# An antibody Fv against ZapA, mutant by mutant

The starting design is an antibody Fv that sits across a helix and a neighbouring strand of cell division protein ZapA from Alphaproteobacteria. All structures and effects described here are computed by a model, and real binding may differ.

Target sequence: MKKKNTTKLPYSITTSTLTKINFLFELSEDTKSPISVHQLLDLILSYINKETKITKLSNGDIIQSLAMALAVRMKMVVADEKLVEKIVIDCVSKAINAAKKAEVNSHISGNS

Starting design: VH: EVQLQQSGPELVKPGASVKVSCKASGYTFTSSSLYWVKQNHGESLEWIAYIRIVVDETFYNQKFQGKATVTLDKSSSTAFMHLNSLTSEDSAVYYCARYENDILFWGQGTLVTVSA VL: QAVVTQESALTTSPGETVTLTCRSSTGLDFEGYFVNWVQEKPDHLFSGLIGVTDKREPGVPARFSGSLTGDKAVLTITGAQTEDEAIYFCALWNSYDWVFGGGTKLTVL

Numbering runs sequentially along each chain. The prefixes H: and L: mark the binder's heavy and light chains, and residues without a prefix belong to the target.

CDR-H2 lies along the helix, with H:R52 forming a salt bridge to D42 and H:V54 and H:V55 resting against L43, S46 and Y47. CDR-H3 reaches S33 and I35. The light chain covers L9, P10 and S12 on the strand, as well as P34, I35 and H38 near the start of the helix. Each mutant is built on the best design so far, the incumbent, and compared with it.

## CDR-H3 near S33 and I35

What does H:D102P + L:N94L do? H:D102 in CDR-H3 hydrogen-bonds to S33, and L:N94 in CDR-L3 lies against P10.

Result: The pair is predicted to destabilize the complex, and the model cannot place the mutant reliably. Proline cannot reproduce the aspartate's hydrogen bond and constrains the loop, which may matter, though the leucine could also be responsible.

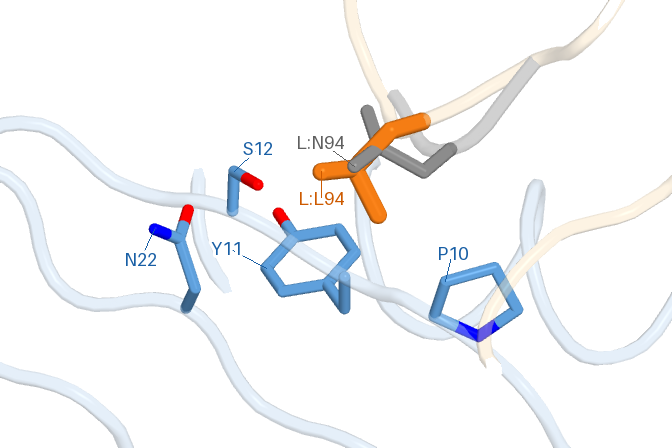
L:N94L beside P10, Y11 and S12, with the old side chain gray, the new one orange and target residues blue, as in all close-ups. In every panel, a dashed line is a polar contact in that particular model; the description keeps to bonds found in a majority of the models.

How does H:Y99F fare alone? This CDR-H3 tyrosine leans on I35.

Result: It is inferior by the score, with no dependable pose. Only a hydroxyl is removed, and the known contacts do not explain the loss. The starting design remains the incumbent.

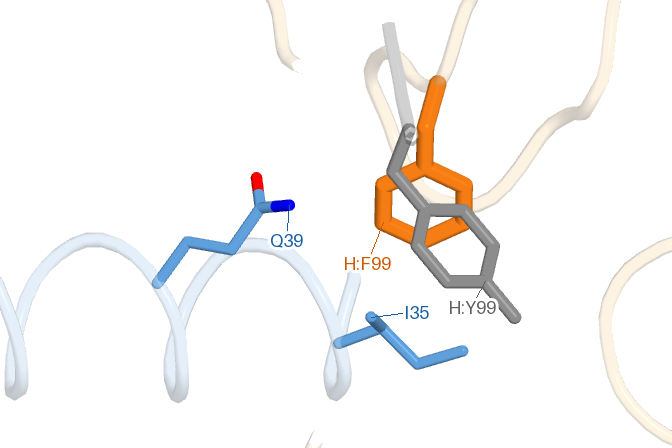
H:Y99F with I35 and Q39.

## The heavy chain along the helix

What comes of H:S33R + H:V54Y + H:D56E + L:Y96A? H:V54 contacts L43 and Y47, and L:Y96 grazes S12 and D42. H:S33 and H:D56 have no stable partner on the target.

Result: The combination is predicted to stabilize the complex and becomes the incumbent. H:R33 forms a salt bridge with D42, lies against H38 and hydrogen-bonds to the S12 backbone. H:Y54 spans L43, S46, Y47 and K50, while H:E56 stays unengaged and L:A96 only brushes S12 and K20.

The pose shifts, bringing H:F59 onto T14 and adding hydrogen bonds from CDR-H3 to S36 and Q39, although H:R52 no longer packs against D42. A second positive charge at D42 and a broad ring on the helix are plausible gains, but neither is tested alone.

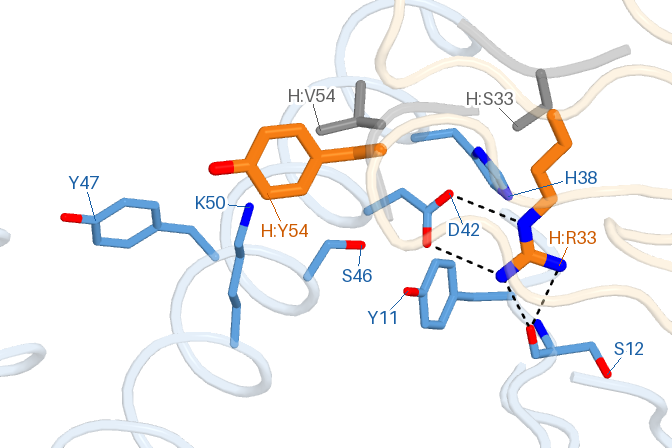
H:V54Y and H:S33R with S12, H38, D42, S46, Y47 and K50.

What about H:F29K? This CDR-H1 phenylalanine makes no lasting contact with the target.

Result: The mutant is superior by the score, so the lysine is carried forward. It rests against Q39, probably because a long, flexible side chain with a polar tip suits that polar patch.

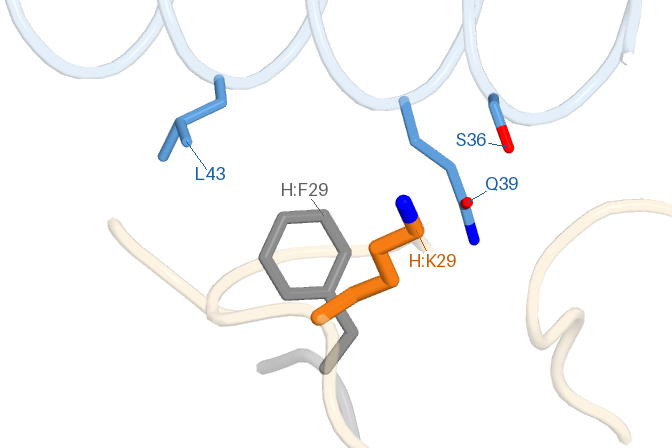
H:F29K with S36, Q39 and L43.

What follows from H:Y54I + H:V55I + H:F59P + L:K55G? H:Y54 covers L43, S46 and Y47, H:V55 meets S46, and H:F59 meets T14. L:K55 in CDR-L2 hydrogen-bonds to the K32 backbone.

Result: These changes are predicted to destabilize the complex. H:I54 keeps only L43, and H:P59 and L:G55 lose their contacts. H:I55 reaches L43, S46 and, through its backbone, K50. The pose moves, giving the light chain new contacts at T6 and S12 but costing CDR-H1 its links to Q39, L43 and S12. The losses appear to outweigh the gains.

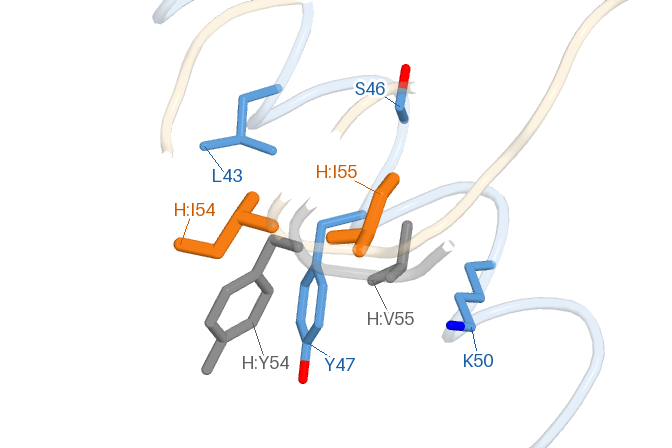
H:Y54I and H:V55I with L43, S46, Y47 and K50.

How does the complex respond to H:K29Y + H:R52I + H:Y54H + H:V55L? H:K29 touches Q39, and H:R52 pairs with D42 and hydrogen-bonds to S46. H:Y54 and H:V55 cover the helix around S46.

Result: By the score, this mutant is far inferior, and its position is uncertain. Isoleucine cannot form a salt bridge, which is a likely cost, but the other changes may contribute.

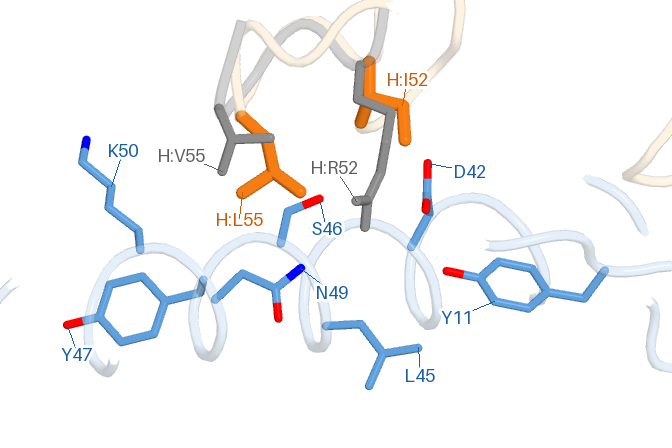
H:R52I and H:V55L with D42, S46, Y47 and K50.

## CDR-L3 and CDR-H2 together

What happens with H:V55L + H:T58L + L:W93L + L:S95F? H:V55 meets S46, and H:T58 skims N111 and S112. L:W93 packs against P10, I35 and H38, while L:S95 contacts Y11 and hydrogen-bonds to H38 and the S12 backbone.

Result: A large destabilization is predicted, and no trustworthy pose emerges. Plausibly, leucine is too small to bridge strand and helix as tryptophan does, and phenylalanine puts bulk where a hydroxyl made hydrogen bonds.

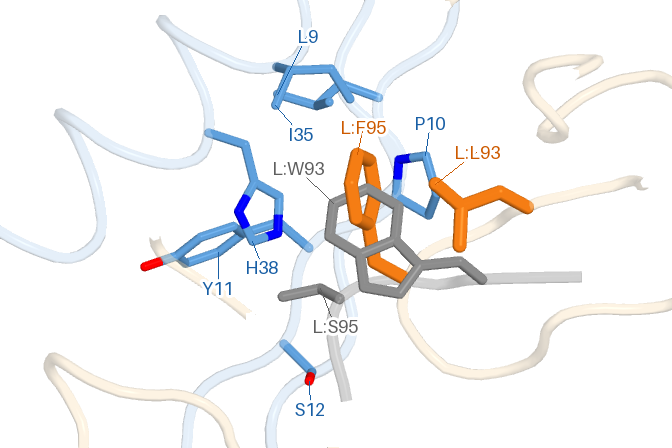
L:S95F and L:W93L with P10, Y11, S12, I35 and H38.

Where does H:E57N + H:T58R + L:G32M + L:D97Q lead? H:E57 forms a salt bridge with K53, and L:D97 forms one with K20. H:T58 lies lightly against N111 and S112, as L:G32 does against P10 and L24.

Result: The score ranks it far inferior, and the model settles on no convincing arrangement. Neutral amides replace both acidic partners of the target's lysines, and methionine may crowd CDR-L1. These effects cannot be separated.

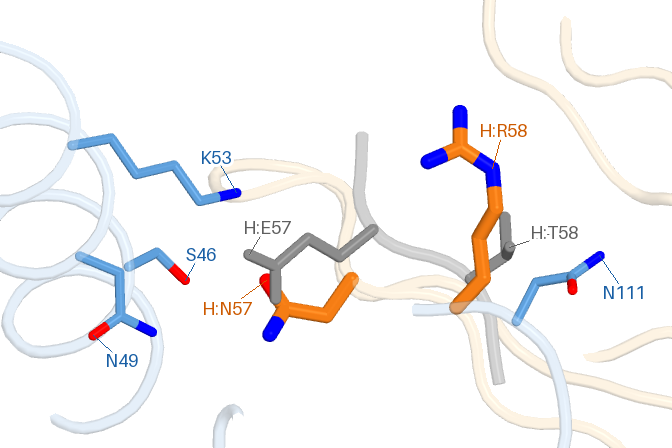
H:E57N and H:T58R with S46, N49, K53 and N111.

## Side chains around I35 and H38

What is the effect of H:R33S + H:Y54V + H:Y99F + L:A96R? H:R33 engages S12, H38 and D42, and H:Y54 covers L43, S46 and Y47. H:Y99 touches I35 and makes a backbone hydrogen bond to Q39, while L:A96 brushes S12 and K20.

Result: The set is predicted to destabilize the complex greatly, leaving no reliable pose. Reverting H:R33 and H:Y54 presumably gives up their earlier gains, and an arginine near K20 could add repulsion.

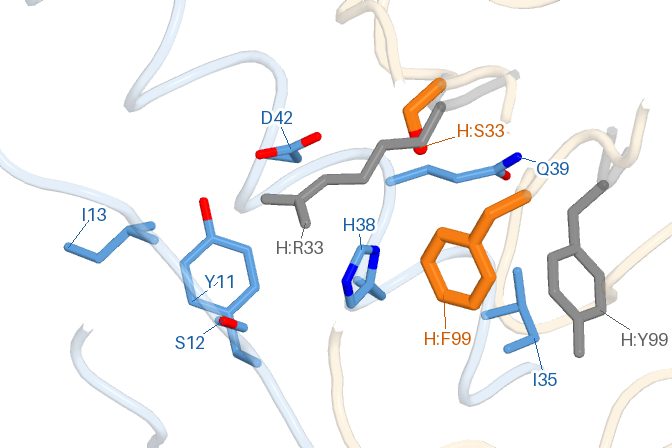
H:R33S and H:Y99F with S12, I35, H38, Q39 and D42.

And H:Y99L + L:F34Y? H:Y99 sits on I35, and L:F34 in CDR-L1 nestles among T7, K8, L9, P10, P34 and I35.

Result: This pair is far inferior by the score and cannot be positioned with confidence. Leucine may cover I35 less well than a ring, or the added hydroxyl may fit poorly in the close packing around L:F34. The incumbent is still the design that gained H:F29K.

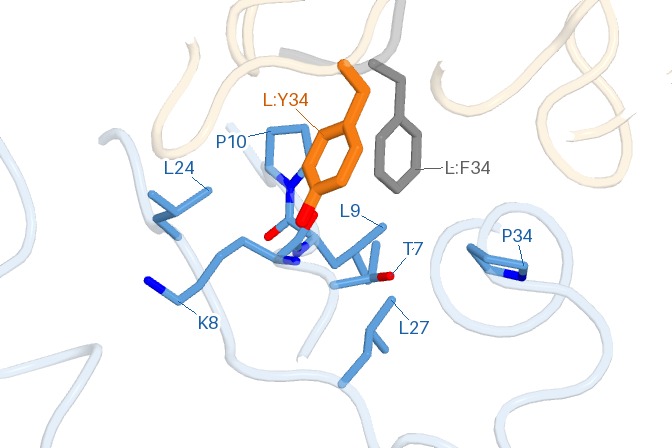
L:F34Y with T7, K8, L9, P10 and P34.

## CDR-H3 and CDR-L3 at the start of the helix

What does H:S32G + H:N101G bring? H:S32 in CDR-H1 grazes Q39. H:N101 hydrogen-bonds to S36 and, through its backbone, to Q39.

Result: The two glycines are predicted to stabilize the complex, and this mutant takes over as incumbent. H:G32 still grazes Q39, and H:G101 skims S33, I35 and S36. H:R52 regains its packing on D42, but H:K29 leaves Q39 and H:R33 leaves S12 and H38. The contacts do not account for the gain, though glycine may let the loops settle with less strain.

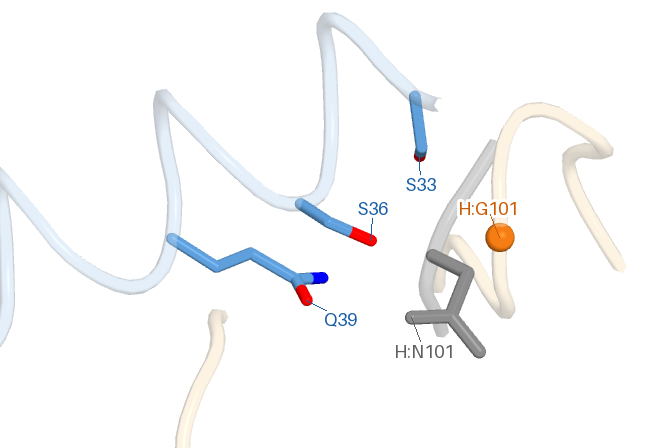
H:N101G with S33, S36 and Q39.

How does H:G101T + L:V52L + L:S95N + L:D97E compare? H:G101 lightly meets S33, I35 and S36, and L:V52 rests on P34. L:S95 hydrogen-bonds to H38 and the S12 backbone, and L:D97 pairs with K20.

Result: It proves inferior by the score. H:T101 adds no contact, L:L52 extends to I35, and L:N95 still hydrogen-bonds to S12 and H38. L:E97 loses the K20 salt bridge despite keeping the charge, which suggests that side-chain length matters there and may explain part of the decline.

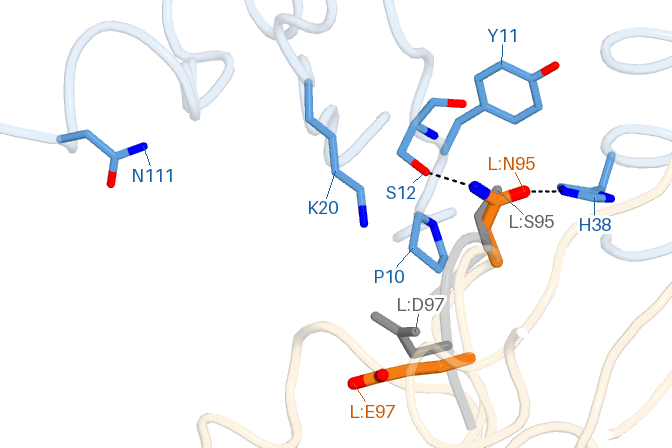
L:S95N and L:D97E with Y11, S12, K20 and H38.

What does the model make of H:R52L + H:E57Q + H:D102Y + L:W93L? H:R52 pairs with D42, and H:E57 now just brushes S46. H:D102 hydrogen-bonds to S33 and the I35 backbone, and L:W93 spans P10, I35 and H38.

Result: Strong destabilization is predicted, with no credible pose. The mutant replaces a salt-bridging arginine, a compact hydrogen-bond acceptor and a large ring all at once, and any of these could be costly.

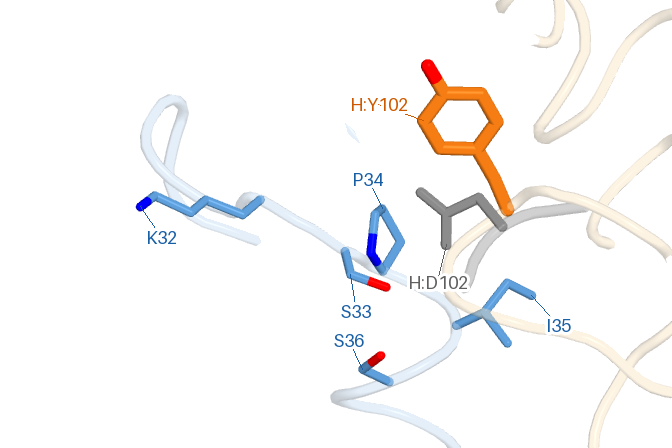
H:D102Y with S33, P34, I35 and S36.

What does L:S95A do by itself? The serine lies against Y11, S12 and H38, hydrogen-bonding to H38 and the S12 backbone.

Result: Alanine is predicted to destabilize the complex, so the incumbent stands. It touches P10 and Y11 but makes neither hydrogen bond. Since only the hydroxyl is removed, those bonds probably help hold CDR-L3 between strand and helix.

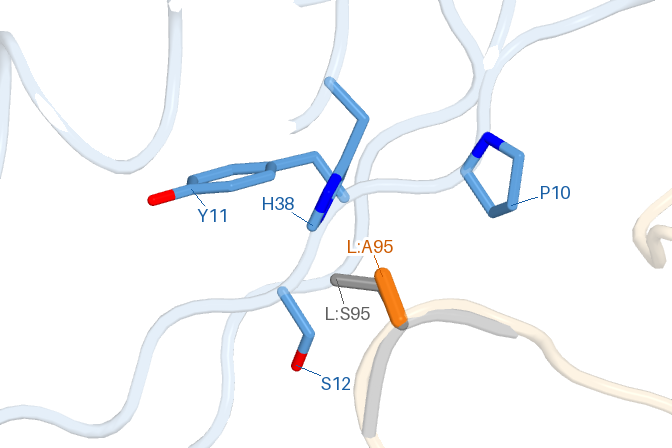
L:S95A with P10, Y11, S12 and H38.

## CDR-H2 at D42

What results from H:R52K + H:I53P + H:E57D + H:Y99F? H:R52 packs against D42 and forms a salt bridge with it, and H:Y99 rests on I35. H:E57 grazes S46, while H:I53 has no regular target contact.

Result: Superior by the score, this mutant becomes the incumbent. H:K52 keeps the salt bridge and hydrogen-bonds to S46. H:Y54 gains packing on D42 and S46 and a hydrogen bond to D42. H:P53 and H:D57 make no steady contact, though proline may help shape the loop.

H:F99 stays on I35. The same change is unfavorable alone in the starting design, so its effect either depends on context or is outweighed here.

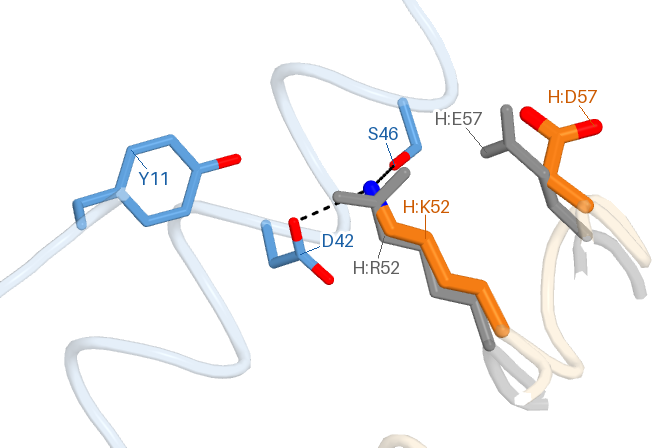
H:R52K and H:E57D with Y11, D42 and S46.

## What ZapA wants from a binder

That mutant is the best design overall. It is far superior to the start by the score, although its predicted interface is only moderately confident. It carries H:F29K + H:S32G + H:S33R + H:R52K + H:I53P + H:V54Y + H:D56E + H:E57D + H:Y99F + H:N101G + L:Y96A.

Final design: VH: EVQLQQSGPELVKPGASVKVSCKASGYTKTSGRLYWVKQNHGESLEWIAYIKPYVEDTFYNQKFQGKATVTLDKSSSTAFMHLNSLTSEDSAVYYCARFEGDILFWGQGTLVTVSA VL: QAVVTQESALTTSPGETVTLTCRSSTGLDFEGYFVNWVQEKPDHLFSGLIGVTDKREPGVPARFSGSLTGDKAVLTITGAQTEDEAIYFCALWNSADWVFGGGTKLTVL

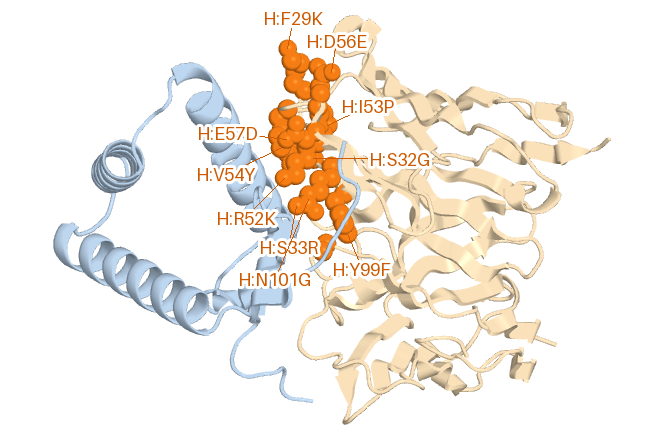
The whole final complex, with the target pale blue, the binder pale orange and side chains that differ from the start as orange spheres.

On the helix, the predictions favor positive charges around D42, supplied by H:R33 and by lysine or arginine at H:52. They also favor a tyrosine at H:54 spread over L43, S46 and Y47, with H:V55 alongside.

Around P10, P34 and I35, the favored designs keep aromatic rings at L:F34, L:W93 and H:99. Short polar side chains secure the surroundings: H:D102 at S33 and the I35 backbone, L:S95 at H38 and the S12 backbone, and L:D97 at K20. Glycines at H:32 and H:101 do well as a pair.

The predictions argue against losing the hydroxyl of L:S95. They also disfavor mutants with an aliphatic residue at H:52, smaller side chains at H:54 or L:93, or replacements for H:D102 or L:D97. These latter warnings come from combined changes, so they are less certain for any single position.